# Mutating a nanobody against a MarR family regulator

Our target was a MarR family transcriptional regulator from Acidimicrobiia.

Target sequence: MAEVDLTLAQYRVLVFVDGVDRPATEVARLLGVSPSTLTSVVDGLCGRDLVQRLSDPADGRRVVLSITDDGRARVARADAAVADRLSGLLARLGPERASAALDGLDLLNEAMDDYLREHFGGRR

Starting nanobody, numbered sequentially along the chain: QVQLVESGGGLVQAGGTLKLSCAASGSISSAISMAWYRQAPGKQRELVASISGSGTTNYADSVKGRFTISKDNAENTLYLRMNSLKPEDTAVYYCKAQEIPSFRRYDYWGQGTQVTVSS

Predicted complex (target, then binder):
Amino acid sequence: MAEVDLTLAQYRVLVFVDGVDRPATEVARLLGVSPSTLTSVVDGLCGRDLVQRLSDPADGRRVVLSITDDGRARVARADAAVADRLSGLLARLGPERASAALDGLDLLNEAMDDYLREHFGGRR
Amino acid sequence: QVQLVESGGGLVQAGGTLKLSCAASGSISSAISMAWYRQAPGKQRELVASISGSGTTNYADSVKGRFTISKDNAENTLYLRMNSLKPEDTAVYYCKAQEIPSFRRYDYWGQGTQVTVSS
């Protein structure tokens, strides 16, 4: 994250809204932070033109978070940096243990998807 | 989503050389590994060579010293240079990429390109 100049919180916001515009209140819940903490994170992202605030079409008083083209490019750079670092770590394990570690990651993602489905009604 | 298209296969005499290419429809800089596999008739698909995102290579024993895997991130292309080809190398060769965007693993396969080595 440091080499792409993003905090972990900023990265997580970008990922949550990548491909899906989301109400700010939903993003705060997904991130597990207060509304004021989310506002600070989003202010930083907006100031860098990585996210924009839009009016909710169904309720103009609600704020919807939308990723920008620069935001998508920044996520792609972060993912590349993670892949590079992960490749190095996996190489230290050897092929069998690296495969097992990746299988474990798949299981954790499956559990996370199940959790989100139960608590947010099958969000996308 | 990445699409992979192999090319460069064909018919070659034993002892000959071929260079396979695998063009990706998107950036391969986020791939944690890329690889060539092959499948001969009646046999299981087997790993031929792999290259990690960090550049570490690995080769099947049957091809060590004869084949070279490489990638060009600027061109989004994976290569396999095959020297000293043998009839036993006859197979369909497949390109594979493995990515982990947002810590979610995705595997991508090409359609394959035929390599036939005549004696």
């Amino acid at each position: 994250m440091a080499e792409v100049d993003l905090t972990l919180a900023q990265y997580r916001v970008l990922v949550f809204v990548d491909g899906v515009d989301r109400p700010a209140t939903e993003v705060a819940r997904l991130l597990g932070v207060s509304p004021s903490t989310l506002t600070s994170v989003v202010d930083g992202l907006c100031g860098r033109d990585l996210v924009q605030r839009l009016s909710d079409p169904a309720d103009g008083r609600r704020v919807v978070l939308s990723i920008t083209d620069d935001g998508r490019a920044r996520v792609a750079r972060a993912d590349a940096a993670v892949a590079d670092r992960l490749s190095g770590l996996l190489a230290r394990l050897g092929p069998e243990r690296a495969s097992a570690a990746l299988d474990g990651l798949d299981l954790l993602n499956e559990a996370m998807d199940d959790y989100l489905r139960e608590h947010f009604g099958g969000r996308r | 989503q990445v699409q992979l298209v192999e090319s460069g296969g064909g018919l070659v005499q034993a002892g000959g050389t071929l260079k396979l290419s695998c063009a990706a429809s998107g950036s391969i800089s986020s791939a944690i590994s890329m690889a060539w596999y092959r499948q001969a008739p009646g046999k299981q698909r087997e790993l031929v060579a792999s290259i990690s995102g960090s550049g570490t290579t690995n080769y099947a024993d049957s091809v060590k010293g004869r084949f070279t895997i490489s990638k060009d991130n600027a061109e989004n292309t994976l290569y396999l240079r095959m020297n000293s080809l043998k009839p036993e190398d006859t197979a369909v060769y497949y390109c594979k990429a493995q990515e982990i965007p947002s810590f979610r693993r995705y595997d991508y396969w090409g359609q394959g390109t035929q390599v036939t080595v005549s004696s």

Every structure and every change in binding you will meet here was predicted, not measured.

## Phe103→Val and Arg105→Lys

We began in the binder's CDR3. Phe103 lay against the target's Val82 and Leu105, with a backbone hydrogen bond to Asn109. Arg105 rested on target Leu102 and formed salt bridges with Asp103 and Asp106.

Predicted affinity for the target was lower than that of the starting design, which remained the parent. The variant could not be placed reliably. Lysine keeps the charge, but may have bridged two aspartates less well than arginine's broad guanidinium group; the smaller valine could also have contributed.

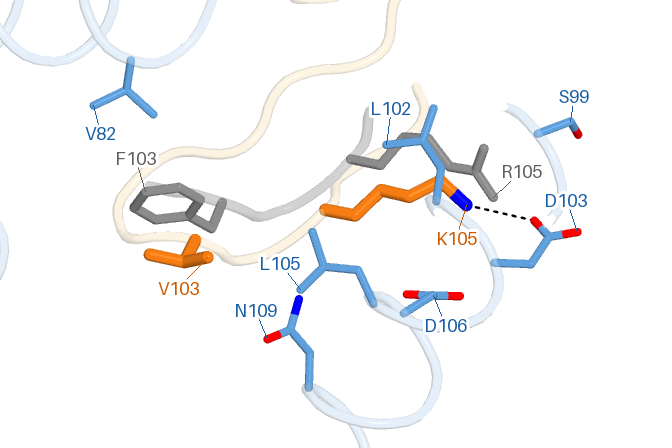
Arg105→Lys and Phe103→Val near target Val82, Asp103 and Asp106, with old side chains gray, new ones orange and target residues blue. These views use one predicted model apiece and draw its polar contacts as dashes; the text counts only contacts that most of the models share.

## Ile32→Leu

Over in CDR1, Ile32 touched the target's Ala83 and Leu102, and its backbone hydrogen-bonded to Ser87.

With Ile32→Leu, the modelled complex seemed more tightly bound, giving us a new parent. The hydrogen bond went, but leucine nestled against target Leu86, Ser87, Leu90 and Leu102. Branching farther from the backbone probably suited this greasy patch. Elsewhere, binder Ile100 reached Ala83, and binder Ser102 hydrogen-bonded to Tyr11.

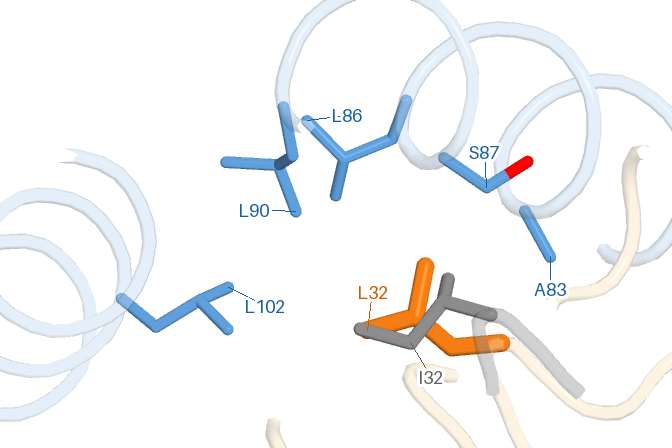
Ile32→Leu among target Ala83, Leu86, Ser87, Leu90 and Leu102.

## Asn58→His and Pro101→Lys

Asn58, in CDR2, had no lasting contact with the target, and Pro101, in CDR3, only grazed its Asp79.

This design behaved as an improved binder in the prediction, and both mutations were kept. His58 met target Pro95, while Lys101 still only grazed Asp79. Binder Phe103 traded target Leu105 for Tyr11, and binder Ser30 and Ile100 lost Ala80 and Ala83, respectively. The new ring contact or a positive charge near Asp79 might have helped, but this design could not separate them.

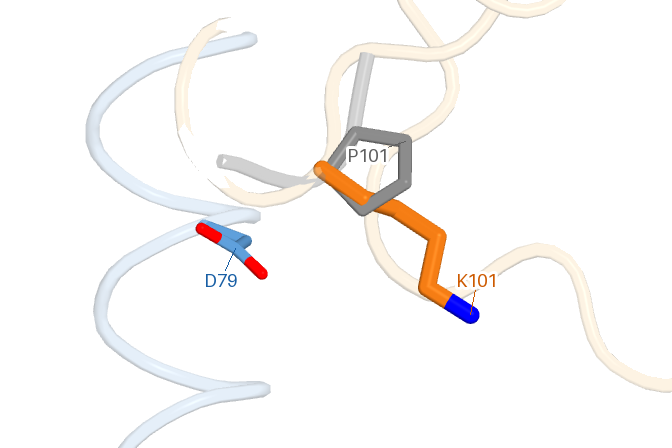
Pro101→Lys beside target Asp79.

## Ser102→Gln

The binder's Ser102 sat against target Val15, with a backbone hydrogen bond to Asp79.

Computed affinity was similar to the parent's, so serine stayed. Glutamine kept both contacts and reached far enough to hydrogen-bond with target Asp18. Binder Ser30 regained Ala80, while Leu32 lost Ala83. The new bond may have done little more than replace bonds to water.

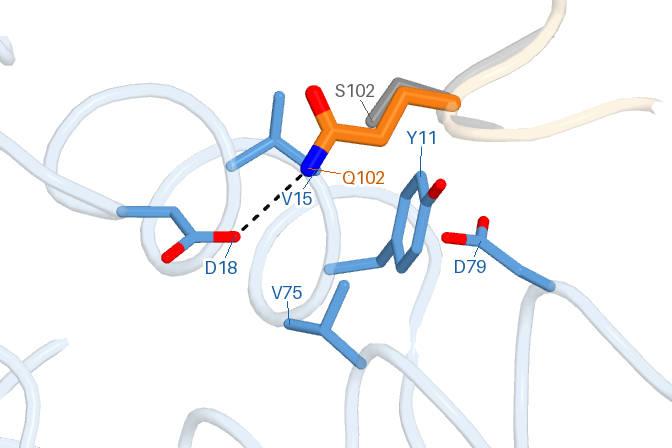
Ser102→Gln near target Val15, Asp18 and Asp79.

## Ile100→His

Next came CDR3's Ile100, which leaned on the target's Leu86.

With Ile100→His, the complex seemed far more loosely bound in the model, and the mutation was dropped. No dependable binding arrangement emerged. A polar imidazole ring was probably a poor match for this hydrophobic surface.

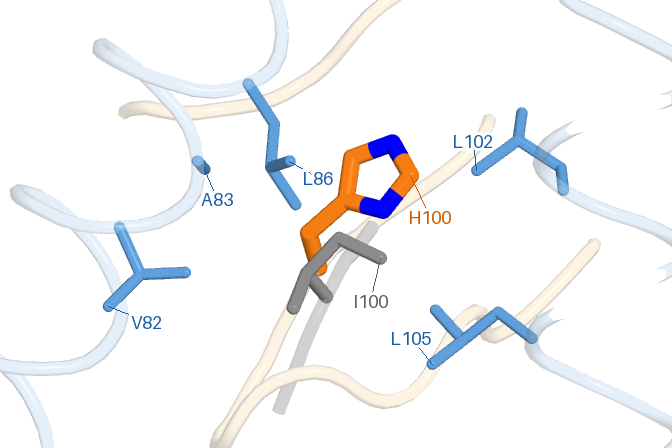
Ile100→His, overlaid on the parent's pose, near target Val82, Ala83 and Leu86.

## Ala31→Tyr and Arg105→Glu

Binder Ala31 just brushed target Ala83, while Arg105 held its salt bridges to Asp103 and Asp106 and touched Leu102.

The variant behaved as a severely compromised binder in the calculation, so the parent stood. Its position on the target was uncertain. Glutamate would be expected to repel both aspartates, although the bulky tyrosine might also have crowded the interface.

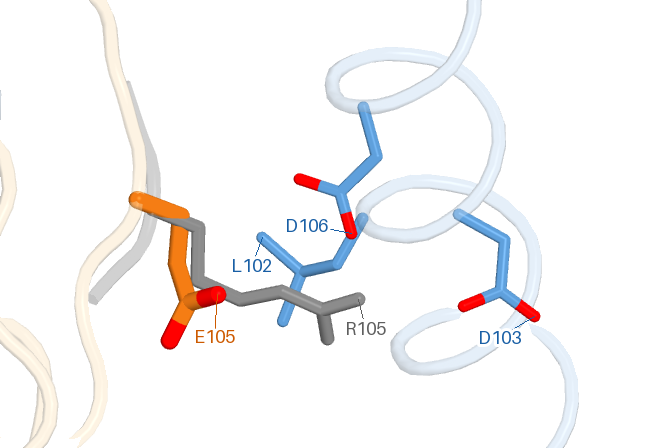
Arg105→Glu with target Leu102, Asp103 and Asp106.

## Ser29→Phe

Ser29, in CDR1, made only glancing contact with the target's Ala76 and Ala80.

Predicted affinity was about level with the parent's, and we kept serine. Phenylalanine skimmed the same alanines, apparently finding no pocket in which to bury its ring.

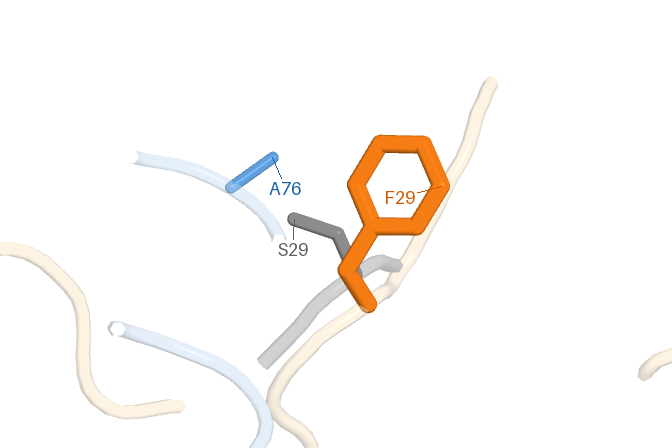
Ser29→Phe beside target Ala76.

## Ser29→Asp and Ser102→Pro

Here that same peripheral Ser29 changed along with binder Ser102, which touched target Val15 and bonded to Asp79 through its backbone.

With these mutations, the computed complex seemed much more loosely bound, and neither was retained. The model offered no trustworthy pose. Proline lacks a backbone NH and restricts the loop, which could have broken the bond to Asp79. Aspartate also brought negative charge toward an acidic face, so either could have been responsible.

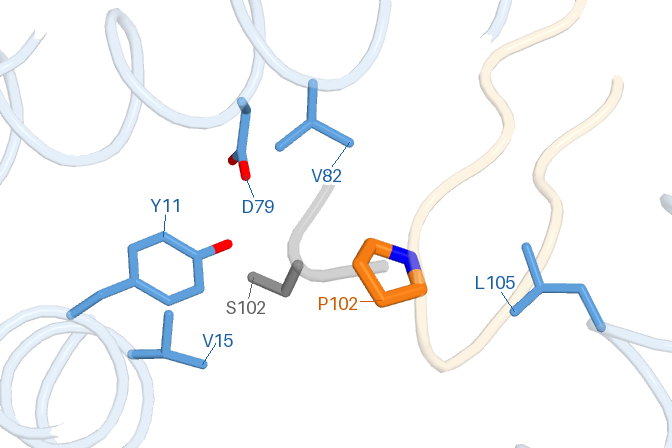
Ser102→Pro, overlaid on the parent's pose, near target Tyr11, Val15 and Asp79.

## Ser30→Gly and His58→Asn

The binder's Ser30 rested on target Asp79, and its His58 on Pro95.

In the prediction, this design behaved as a binder equivalent to the parent, which stayed. Glycine only brushed target Ala80 and Ala83, and the restored asparagine made no persistent contact. Both original contacts therefore looked dispensable, hinting that Lys101 had mattered more than His58 when they arrived together.

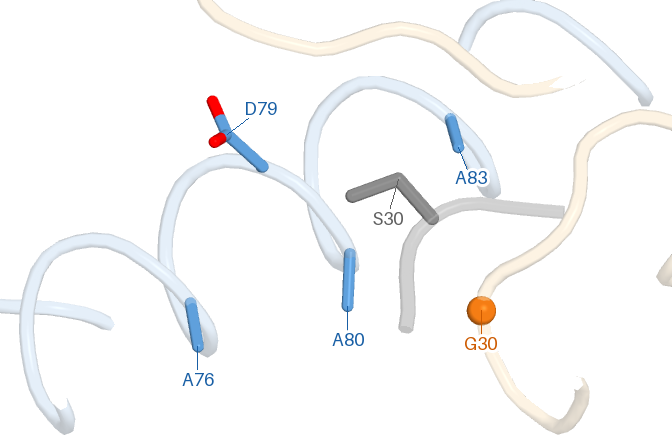
Ser30→Gly near target Asp79, Ala80 and Ala83.

## Ser102→Tyr

We returned to binder Ser102, with its contact to target Val15 and backbone bond to Asp79.

Modelled affinity was similar to the parent's, and tyrosine was not adopted. It preserved those interactions, touched target Val75 and hydrogen-bonded to Asp18. Notice that extra contacts brought no clear gain: the site seemed roomy, with the backbone bond common to serine, glutamine and tyrosine.

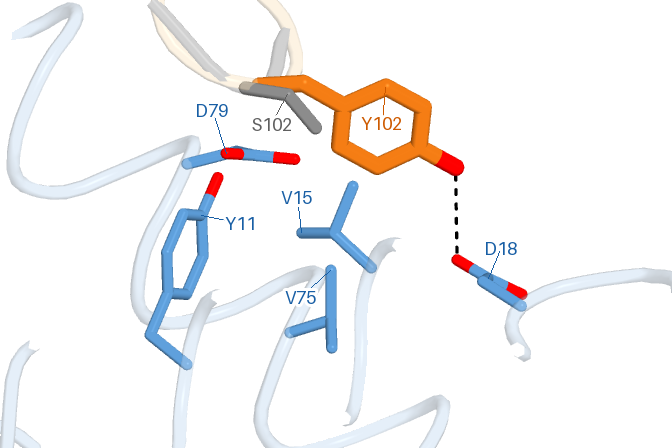
Ser102→Tyr near target Val15, Asp18, Val75 and Asp79.

## Lys101→Ala

The binder's Lys101 had only marginal contact with target Asp79.

With Lys101→Ala, the predicted complex seemed more loosely bound, so lysine stayed. Alanine grazed Asp79 too, and binder Ser30 picked up Ala80, so the contacts did not explain the loss. Longer-range attraction between lysine and the acidic target was one possibility.

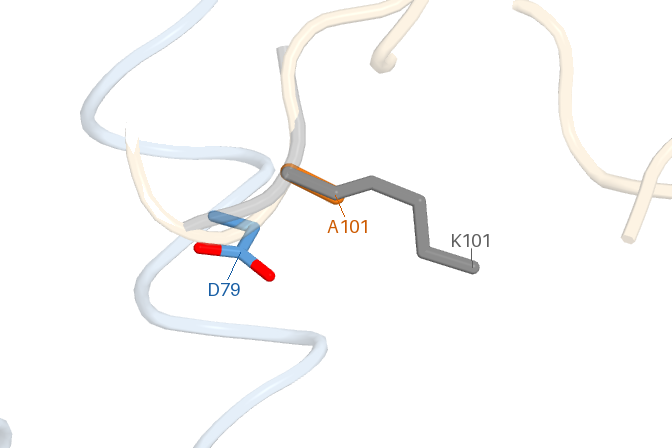
Lys101→Ala beside target Asp79.

## Ser30→His and Phe103→Val

Binder Ser30 touched target Asp79. Phe103 lay against the target's Tyr11 and Val82, its backbone bonded to Asn109.

The variant behaved much like the parent in the calculation and did not replace it. His30 met target Ala80 and Asp84, hydrogen-bonding to the latter, while Val103 kept only the backbone bond. Binder Ile100 gained Ala83, and Leu32 lost Leu90. Histidine may have offset the missing ring, or the ring may have mattered little. Valine's acceptance here cast suspicion on Arg105→Lys in our first design, although the parent differed.

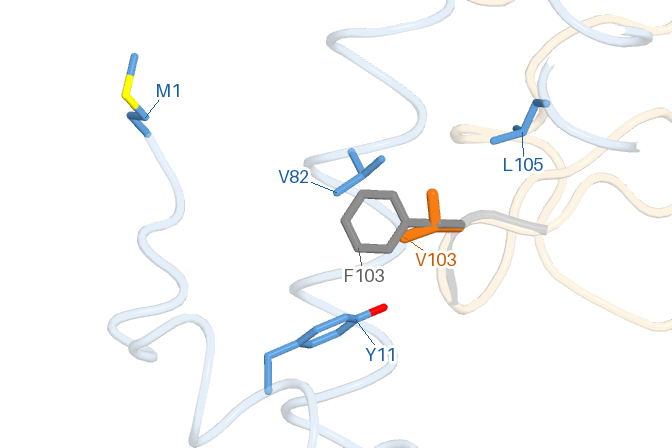
Phe103→Val near target Tyr11, Val82 and Leu105.

## Ile100→Leu

Back in CDR3, Ile100 was still leaning on target Leu86.

Predicted affinity was higher than the parent's, and this design took its place. Leucine touched target Val82 and Ala83 as well as Leu86. As at binder position 32, moving the branch outward seemed to improve the fit to a nonpolar surface without adding mass.

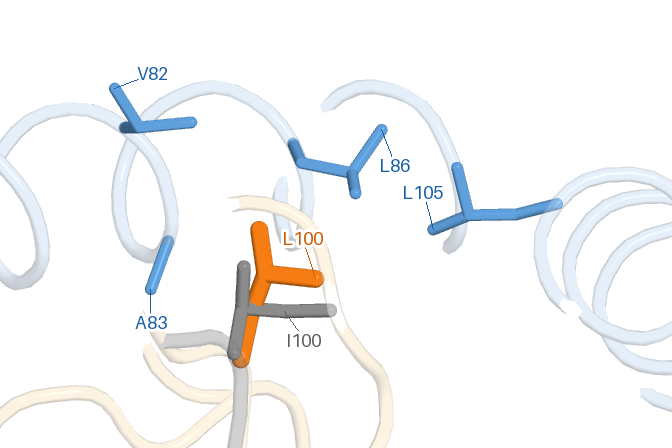
Ile100→Leu against target Val82, Ala83 and Leu86.

## Ser29→Gly and Leu32→Lys

Binder Ser29 skimmed target Ala80, whereas Leu32 sat among Ala83, Leu86, Ser87, Leu90 and Leu102.

With this pair, the modelled complex seemed far more loosely bound, and the parent remained. No convincing pose was found. Burying lysine's charge among leucines was the likelier cause, though glycine could also have loosened CDR1.

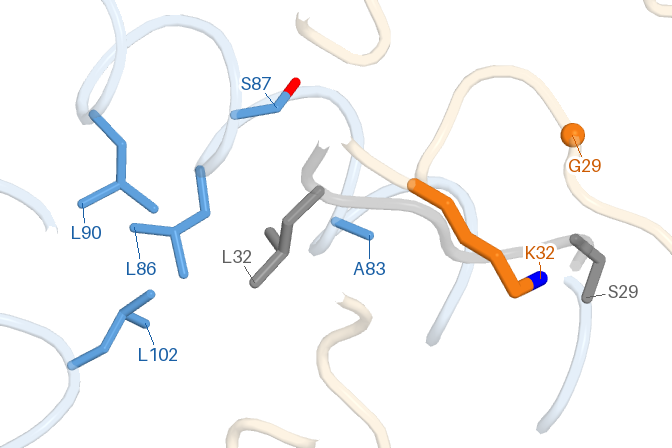
Leu32→Lys and Ser29→Gly, overlaid on the parent's pose, with target Leu86, Leu90 and Leu102.

## Thr56→Ile and Ser102→Gln

Thr56, in CDR2, touched the target's Ala91. In this parent, binder Ser102 contributed only its backbone bond to Asp79.

The design behaved as an improved binder in the prediction and became the parent. Ile56 stayed on Ala91, offering it a more hydrophobic partner. Gln102 kept the backbone bond, touched target Val15 and hydrogen-bonded to Asp18. Glutamine alone had made little difference earlier, which pointed toward isoleucine, but the background had changed and isoleucine was never tested alone.

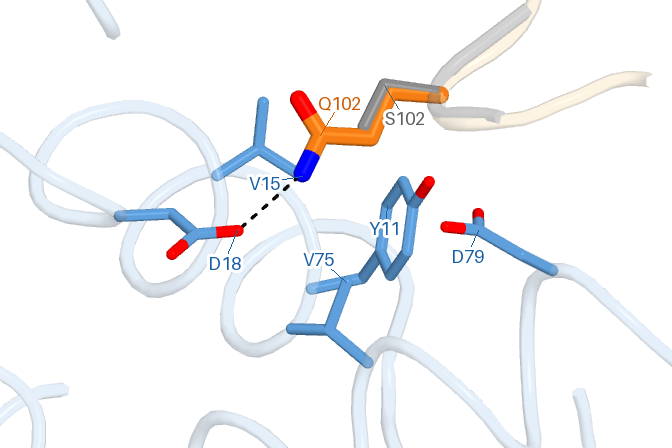
Ser102→Gln with target Val15, Asp18 and Asp79.

## Gln98→Phe and Arg104→Thr

In CDR3, Gln98 lightly touched target Leu102, while Arg104 lay along Asn109 and formed a salt bridge with Asp113.

Computed affinity was far lower than the parent's, and both mutations were discarded. The binder could not be positioned with confidence. Short, neutral threonine could not have supplied that salt bridge, and phenylalanine may also have disturbed the loop.

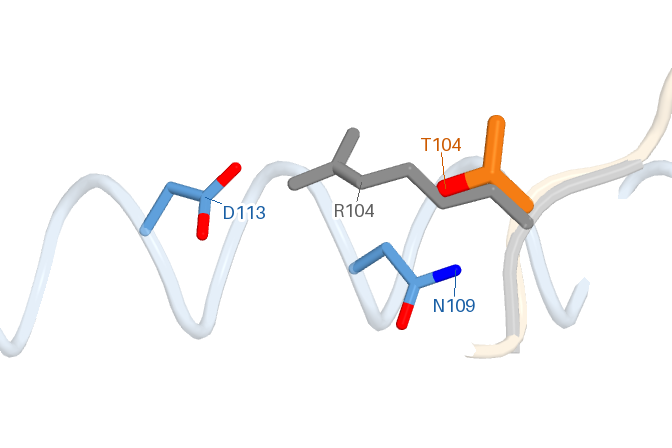
Arg104→Thr near target Asn109 and Asp113.

## Arg104→Pro and Arg105→Met

Now both CDR3 arginines changed. Between them, they had paired with the target's Asp103, Asp106 and Asp113 and touched Leu102 and Asn109.

With these mutations, the predicted complex seemed much more loosely bound, so the arginines stayed. There was no reliable pose to inspect. Neither replacement could form a salt bridge, and proline may have bent the loop as well.

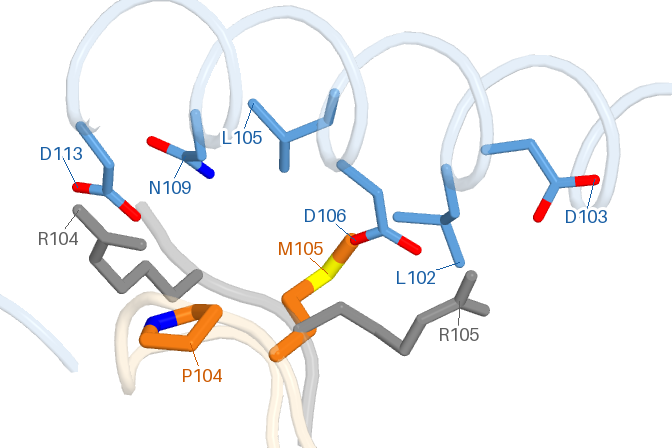
Arg104→Pro and Arg105→Met, overlaid on the parent's pose, near target Asp103, Asp106 and Asp113.

## Leu100→Pro and Arg105→Glu

Binder Leu100 rested on target Ala83 and Leu86, and Arg105 on Leu102, bridging Asp103 and Asp106.

The variant behaved as a badly compromised binder in the model, leaving the parent in place. Its pose was unresolved. Proline probably sacrificed hydrophobic contact while glutamate introduced repulsion, and we could not divide the cost between them.

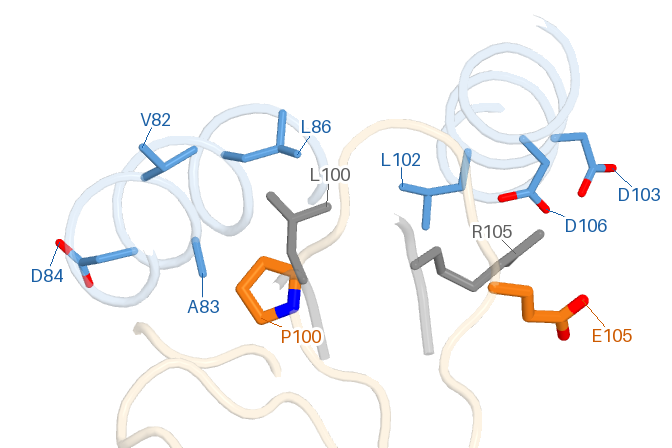
Leu100→Pro and Arg105→Glu, overlaid on the parent's pose, near target Ala83, Leu86, Asp103 and Asp106.

## What this target wanted

Our best design carried Ile32→Leu, Thr56→Ile, Asn58→His, Ile100→Leu, Pro101→Lys and Ser102→Gln. Its predicted binding was far better than the start's, with moderate confidence in the interface.

Final sequence: QVQLVESGGGLVQAGGTLKLSCAASGSISSALSMAWYRQAPGKQRELVASISGSGITHYADSVKGRFTISKDNAENTLYLRMNSLKPEDTAVYYCKAQELKQFRRYDYWGQGTQVTVSS

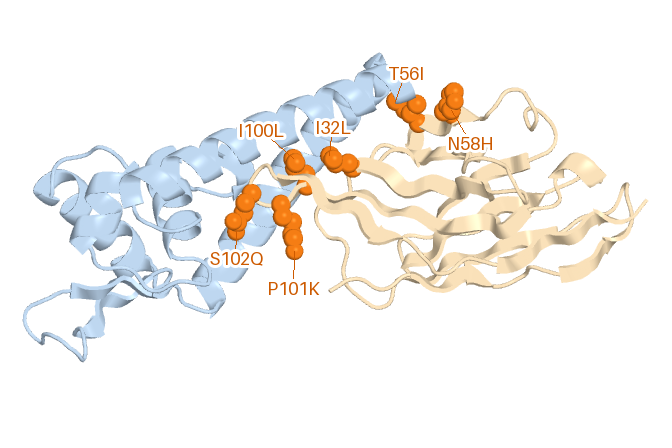
The whole final complex, with the target pale blue, the binder pale orange and side chains that differ from the start as orange spheres.

So what should you take away? The predictions favored leucine at binder positions 32 and 100, covering the hydrophobic patch around target Ala83 and Leu86. They also favored positive charge in CDR3: Arg104 facing target Asp113, Arg105 facing Asp103 and Asp106, and Lys101 near Asp79. The arginines were only ever changed in double mutants, so their individual importance remained an inference.

Binder positions 102 and 103 accepted different side chains while keeping backbone bonds to target Asp79 and Asn109. Nonpolar Ile56 against target Ala91 possibly helped, while binder positions 29, 30 and 58 seemed less demanding.

The predictions argued against polar or charged side chains on the hydrophobic patch and against neutralizing or reversing the arginines. Every design that introduced a proline into CDR3 also fared far worse in the model, though always alongside another mutation.